Engineer: What surface does the binder cover on this target, the DUF1488 domain-containing protein from Rouxiella aceris?

Analyst: A stretch of loops, the edge of a strand and the side of an acidic helix. All structures and outcomes here are computed, not measured.

Engineer: The target sequence is MAWGYAGDRASAGTVETGSCRVNQGILFSDLEYCDPDSGAVVFTALADGFQIHCAISLAVMQQRFAATTPEQALALFREHRWDLEEEFEQRIRNQDFNEQGWVYLSSPDK

The starting design, a 63-residue minibinder with two helices at the interface, is SQRIREIIDIILEIAGKISDNLIILRENIRKGNEAMVRKTRGRIEKYIRLMRGYLEDLREELQ

Structure prediction before any mutation:
Amino acid sequence: MAWGYAGDRASAGTVETGSCRVNQGILFSDLEYCDPDSGAVVFTALADGFQIHCAISLAVMQQRFAATTPEQALALFREHRWDLEEEFEQRIRNQDFNEQGWVYLSSPDK
Amino acid sequence: SQRIREIIDIILEIAGKISDNLIILRENIRKGNEAMVRKTRGRIEKYIRLMRGYLEDLREELQ
């Protein structure tokens, strides 16, 4: 599903915070996929008109949920979706964007 | 009209999330899992607010 309503102004380098307001909530897409080359589950969020790219590494999925394959990581992402979406929502609010404007969860929780 | 189609797609996505969470809510009420009930209620309330906003946008576009 493409979210053209937000416009594509949220390309790389548009990691500004003023548009992500606490009151509007963040809508996560149901179009997740696993990229086996990077070893990450990839998905998107819509936050106050901006499309935000999100990823969680297979390493994190392995450590938290014992995922061993990309297919299993995707299934476990779906099973734990709401907790993971809450985590990514916090990172969006904390402006934890990498240089490409992605929210990337690649570290095990300390 | 492209704007109308985009708003409709977002509304349909939100409707799907509400439906999914109502199923989860019903199951966790049956199980007595109070923590999941509260969490799922909060999630549904967020989606209802988003839905209301996009429905108003759609109403304005259909004028």
């Amino acid at each position: 599903m493409a979210w053209g309503y937000a416009g594509d102004r949220a390309s790389a380098g548009t990691v500004e915070t003023g548009s992500c307001r606490v009151n509007q909530g963040i809508l996560f897409s149901d179009l997740e996929y696993c990229d086996p080359d990077s070893g990450a589950v990839v998905f998107t969020a819509l936050a106050d008109g901006f499309q935000i790219h999100c990823a969680i590494s297979l390493a994190v999925m392995q450590q938290r949920f014992a995922a061993t394959t990309p297919e299993q990581a995707l299934a476990l992402f779906r099973e734990h979706r709401w907790d993971l979406e809450e985590e990514f929502e916090q990172r969006i609010r904390n402006q934890d964007f990498n240089e490409q404007g992605w929210v990337y969860l690649s570290s095990p929780d300390k | 009209s492209q704007r109308i189609r985009e708003i409709i797609d977002i509304i349909l996505e939100i409707a799907g999330k509400i439906s999914d969470n109502l199923i989860i809510l019903r199951e966790n009420i049956r199980k007595g899992n109070e923590a999941m009930v509260r969490k799922t209620r909060g999630r549904i309330e967020k989606y209802i607010r988003l839905m209301r906003g996009y429905l108003e946008d759609l109403r304005e576009e259909l004028q």

Taking that as the parent sequence, what does p.Lys39Arg + p.Arg43Glu do to the binder?

Analyst: The mutant is expected to be a weaker binder. In the parent's second helix, Lys39 pairs with target Asp83 and Arg43 rests against target Trp82. The mutant has no reliable placement. Glutamate may be repelled by the acidic helix, but the two mutations aren't separated.

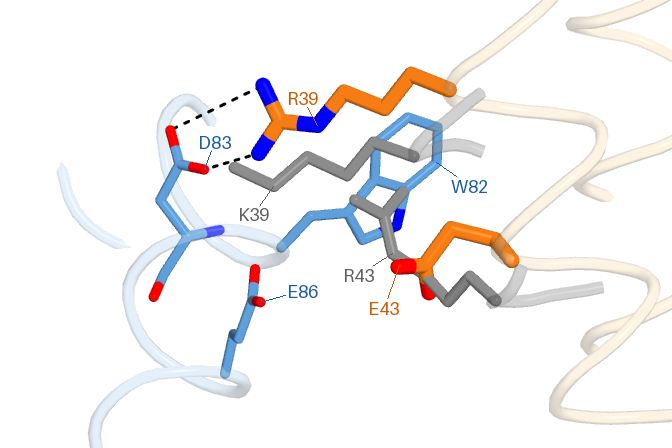
Mutations p.Lys39Arg + p.Arg43Glu near target Trp82, Asp83 and Glu86, with old side chains gray, new ones orange and target residues blue. Dashes in these pictures mark polar contacts in a single prediction; only those that persist from model to model count as bonds in the text.

Engineer: What about p.Ile10Leu + p.Asp57Ala?

Analyst: Weaker binding is expected. Ile10, on the first helix, lies against target Leu46, while Asp57 has no lasting partner. The mutant's position is uncertain, so the contacts offer no explanation.

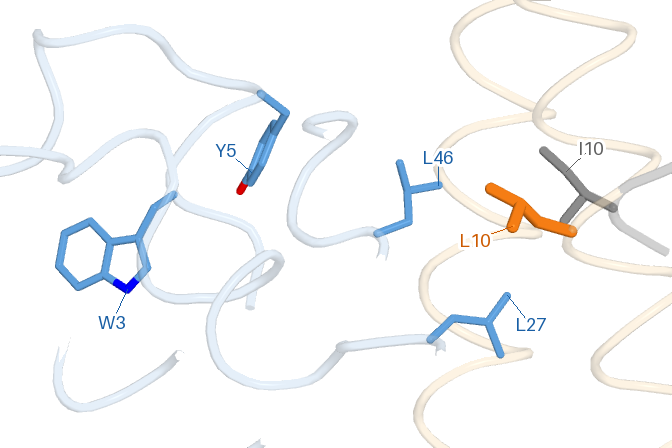
Mutation p.Ile10Leu near target Trp3, Tyr5, Leu27 and Leu46.

Engineer: And p.Tyr47Thr?

Analyst: This is expected to be a stronger binder, and it becomes the parent sequence. Tyr47 only grazes target Leu27, Trp82 and Glu85. Threonine makes no consistent contact, but binder Glu13 now meets target Trp3. Removing a bulky ring may let the helices settle better.

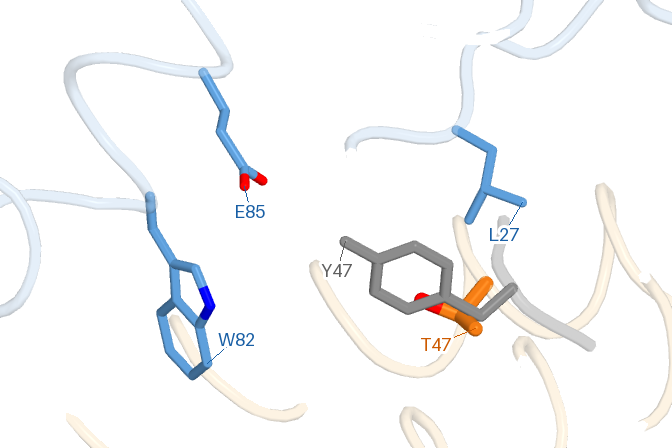
Mutation p.Tyr47Thr near target Leu27, Trp82 and Glu85.

Engineer: How does p.Lys39Ile + p.Arg43Ile compare?

Analyst: It is expected to be a much weaker binder. In this parent, both original residues lean on target Trp82, with Lys39 bridging to Asp83 and Arg43 to Glu85. Isoleucine cannot form salt bridges, and no dependable complex emerges.

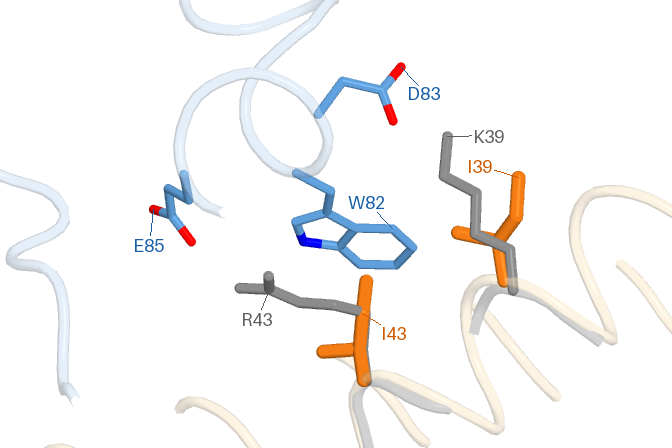
Mutations p.Lys39Ile + p.Arg43Ile laid onto the parent's pose, near target Trp82, Asp83 and Glu85.

Engineer: And p.Arg43Ile alone?

Analyst: Again the expectation is much weaker binding. The placement becomes unreliable even with Lys39 intact. Arginine offers a long stem for target Trp82 and a positive tip for Glu85, and hydrophobicity alone seems a poor substitute.

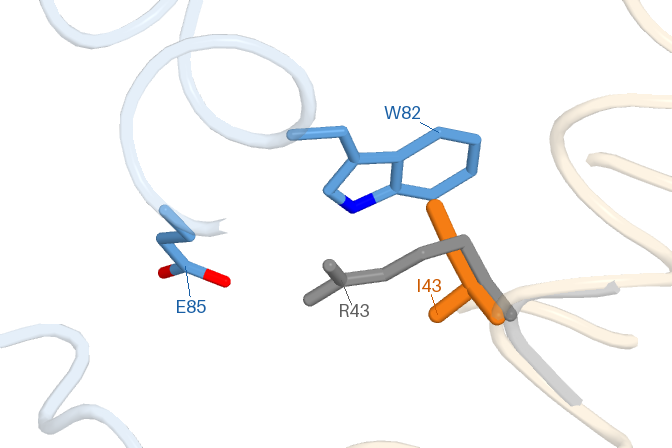
Mutation p.Arg43Ile laid onto the parent's pose, near target Trp82 and Glu85.

Engineer: What happens with p.Ile10Val + p.Leu50Met?

Analyst: A weaker binder is expected. The shorter Val10 keeps target Tyr5 and Leu46 but loses Trp3. Met50 keeps leucine's contacts with target Gly25 and Leu27 and adds Ile26. The lost packing or methionine's flexibility could be responsible.

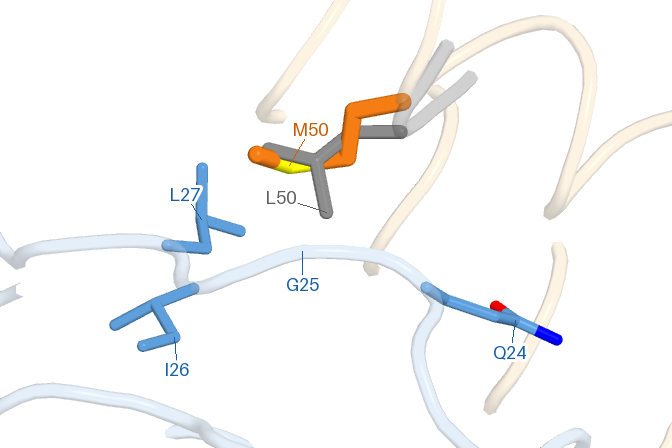
Mutation p.Leu50Met beside target Gly25, Ile26 and Leu27.

Engineer: And with p.Arg43Gln + p.Leu50Phe?

Analyst: That mutant is expected to bind far more weakly. Glutamine lacks the charge that pairs with target Glu85, and phenylalanine may crowd the loop at target Gly25 and Leu27. With no trustworthy pose, neither can be singled out.

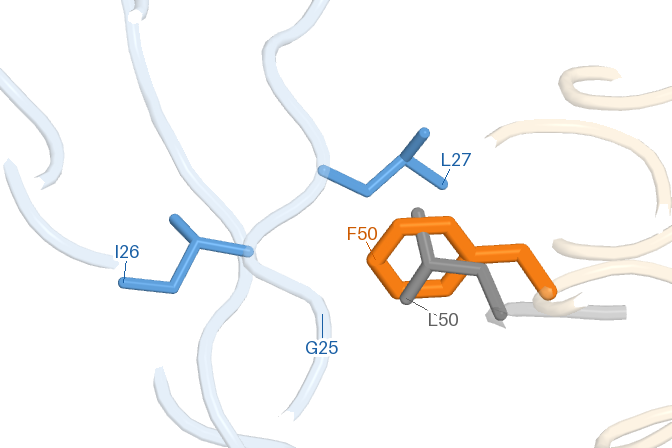
Mutation p.Leu50Phe beside target Gly25, Ile26 and Leu27.

Engineer: How about p.Leu50Val + p.Tyr54Phe?

Analyst: Expect a much weaker binder. Valine shortens the side chain facing target Gly25 and Leu27, while phenylalanine strips the hydroxyl from a ring resting against target Leu46. Either might matter, as the mutant finds no convincing position.

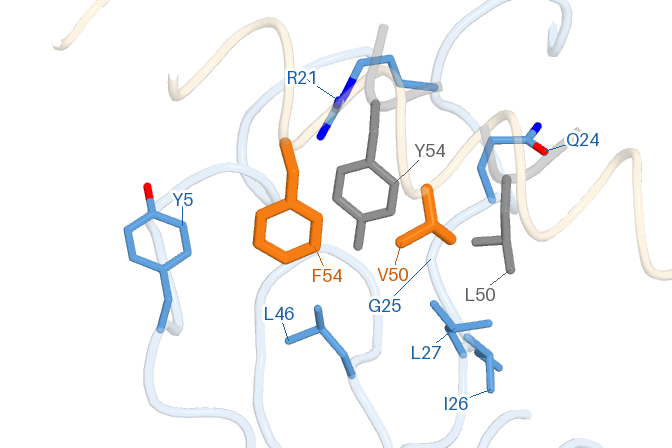
Mutations p.Leu50Val + p.Tyr54Phe near target Gly25, Leu27 and Leu46.

Engineer: What does p.Thr40Gly + p.Arg49Lys do?

Analyst: It is expected to weaken binding. Thr40 sits against target Trp82, which glycine hardly reaches, and neither residue at 49 holds a contact. Binder Asn21 and Met36 pick up Trp82, but binder Lys17 nears the like-charged target Arg81. Glycine may also loosen the helix.

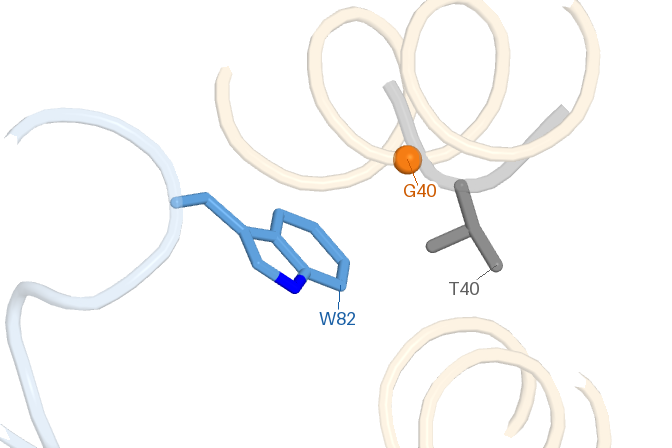
Mutation p.Thr40Gly beside target Trp82.

Engineer: And p.Glu6Gln?

Analyst: Binding is expected to be about the same. Both side chains lie along target Gly4 and Tyr5. Glutamine adds a hydrogen bond to the Gly4 backbone without evident benefit, so the parent keeps Glu6.

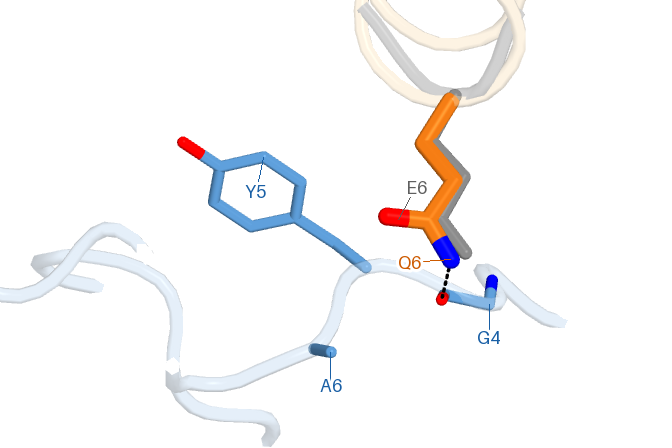
Mutation p.Glu6Gln beside target Gly4, Tyr5 and Ala6.

Engineer: What about p.Arg3Tyr + p.Arg43Ile?

Analyst: This one is expected to be a far weaker binder. Arg3 normally touches and hydrogen-bonds to target Tyr5, but the mutant cannot be placed reliably. Since p.Arg43Ile does similar damage alone, little can be learned about Tyr3.

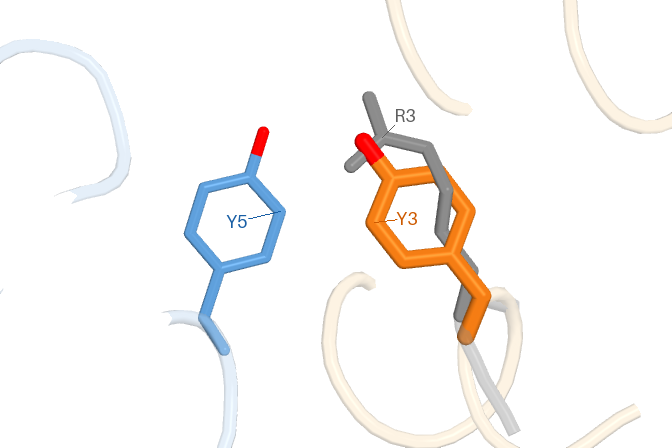
Mutation p.Arg3Tyr laid onto the parent's pose, beside target Tyr5.

Engineer: And p.Asp20Asn + p.Lys39Arg?

Analyst: The mutant is expected to be a stronger binder, so both mutations enter the parent sequence. Asn20 has no regular partner but removes a negative charge near target Asp30. Arg39 retains lysine's contacts with target Trp82 and Asp83, and its broader charged tip also reaches Glu86. Either change could help.

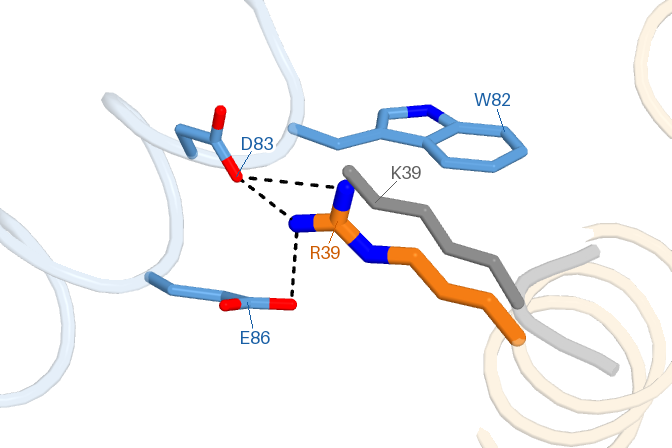
Mutation p.Lys39Arg near target Trp82, Asp83 and Glu86.

Engineer: How does p.Asn21Leu + p.Leu50Ile fare?

Analyst: Stronger binding is expected, and this pair is carried forward. Asn21 only brushes target Trp82, whereas leucine gives the ring a nonpolar neighbour. Ile50 covers target Gly25 and Leu27, as leucine does.

Elsewhere, binder Arg43 gains target Glu86 and a hydrogen bond to the Trp82 backbone, and binder Lys46 bonds to the target's Ile26 backbone. The first helix gives up Glu6's contact with target Gly4 and Ile10's with Tyr5, while Glu13 escapes the like charge of target Asp30. The binder seems to reseat, though the credit can't be divided.

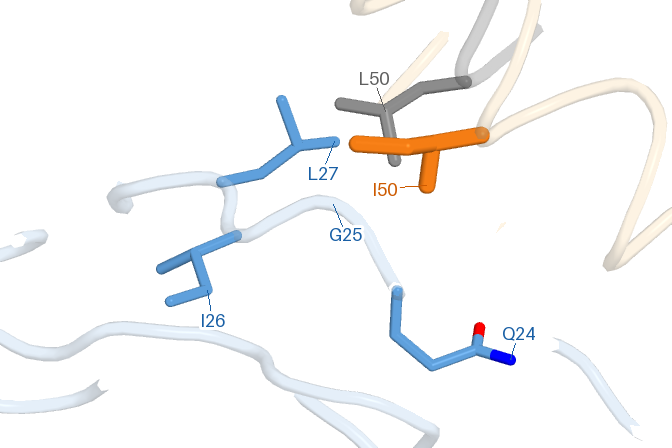
Mutation p.Leu50Ile beside target Gly25, Ile26 and Leu27.

Engineer: What about p.Glu13Arg + p.Ile50Leu?

Analyst: A much weaker binder is expected. The pose shifts, and residue 13 trades target Trp3 for Leu27, which binder Lys17 also meets. Leu50 keeps the same partners, but the backbone bonds made by Arg43 and Lys46 vanish, as does Tyr54's contact with target Leu46. Earlier parents tolerate Leu50, which casts suspicion on Arg13 without isolating it.

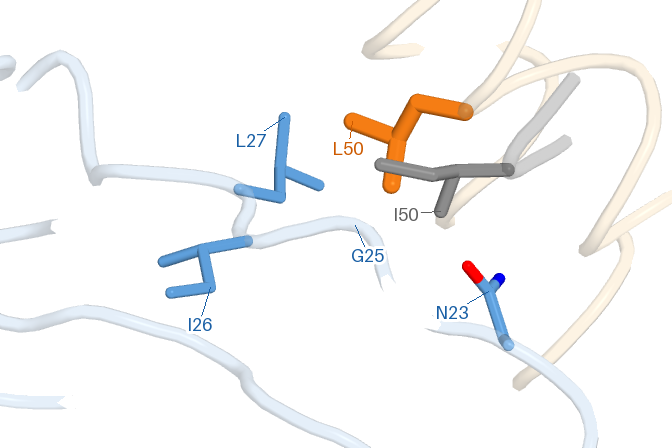
Mutation p.Ile50Leu beside target Gly25, Ile26 and Leu27.

Engineer: And p.Asp9Ser?

Analyst: It is expected to be a comparable binder, and the parent stands. Asp9 merely skims target Met1, and serine has no stable contact. Binder Ile10 regains target Tyr5, to little apparent effect.

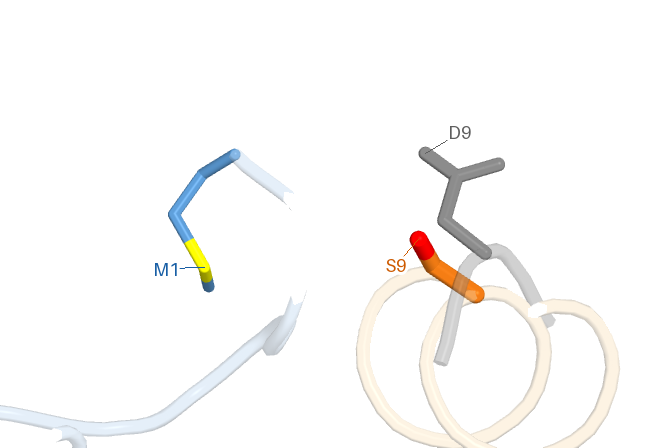
Mutation p.Asp9Ser near target Met1.

Engineer: What does p.Arg43Thr do?

Analyst: The mutant is expected to be a much weaker binder. Threonine still touches target Trp82 but loses the hydrogen bond to its backbone and the salt bridges to Glu85 and Glu86. That suggests this position needs reach and positive charge.

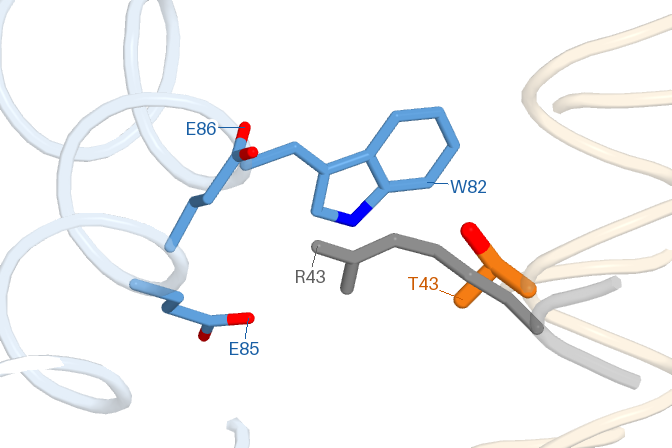
Mutation p.Arg43Thr near target Trp82, Glu85 and Glu86.

Engineer: And p.Glu13Gln + p.Thr47Phe?

Analyst: Binding is expected to weaken. Gln13 leaves target Trp3 and only grazes the loop from Leu27 to Asp30. Phe47 touches target Leu27, as Thr47 does in this parent. Binder Arg43 loses target Glu86, and both it and Lys46 lose their backbone bonds. A ring at 47 may hinder seating, as suspected for tyrosine, but Gln13 could also contribute.

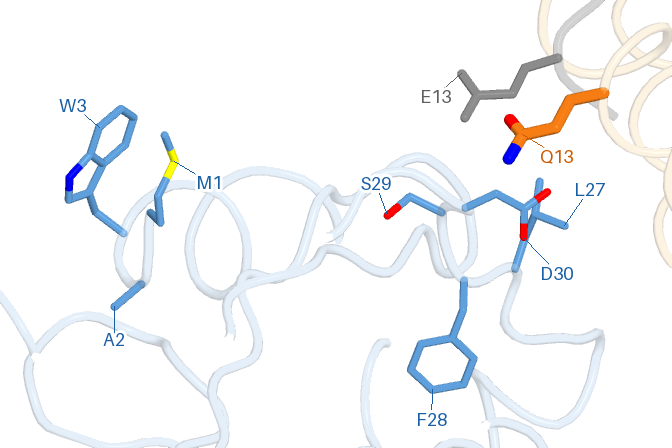
Mutation p.Glu13Gln near target Trp3, Leu27 and Asp30.

Engineer: How about p.Ile50Ala?

Analyst: This is expected to be a far weaker binder. Alanine reaches target Leu27 but not Gly25. Its neighbours let go too: Lys46 of the target's Ile26 backbone, Thr47 of Leu27 and Tyr54 of Gly49. Isoleucine's bulk appears to support this whole stretch.

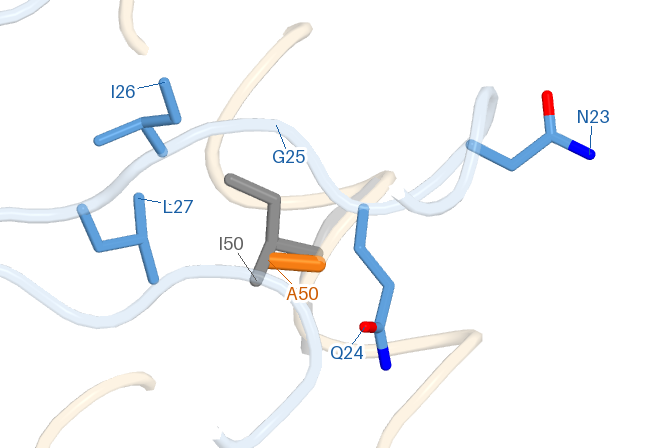
Mutation p.Ile50Ala beside target Gly25, Ile26 and Leu27.

Engineer: Which design comes out best overall?

Analyst: The one carrying p.Asp20Asn + p.Asn21Leu + p.Lys39Arg + p.Tyr47Thr + p.Leu50Ile. It is expected to be a much stronger binder than the start, and its interface is modelled with confidence.

Its sequence is SQRIREIIDIILEIAGKISNLLIILRENIRKGNEAMVRRTRGRIEKTIRIMRGYLEDLREELQ

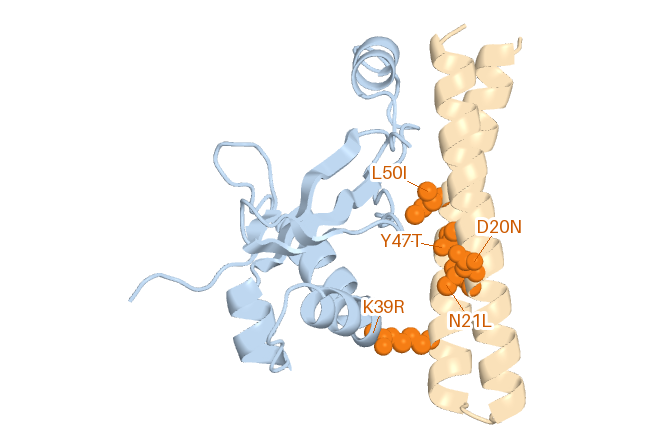
The final complex, with the target pale blue, the binder pale orange and side chains that differ from the start as orange spheres.

Engineer: So what does this target want from a binder?

Analyst: The predictions favor long, positive side chains facing the acidic helix: Arg43 above all, for target Glu85 and Glu86, with Arg39 for Asp83 and Glu86, and Lys46 for Glu89. They also favor enclosing target Trp82 with binder Leu21, Ile24, Met36, Thr40 and the arginine stems.

At target Gly25 and Leu27, they favor a medium-sized branched hydrophobe, Ile50, with Ile14 and a small Thr47 also meeting Leu27. Around the edges of the modelled interface, binder Glu13 lies against target Trp3, Lys17 pairs with Asp30, Tyr54 covers Leu46 and Gly49, and Asp57 pairs with Arg21. The mutations at binder positions 6 and 9 make little difference.

The clearest things to avoid are a short, uncharged residue at 43 and a tiny one at 50. Rings at 47 also look unfavorable, as do replacing Glu13, glycine at 40 and an acid near target Asp30, though those last three lessons rest only on paired mutations.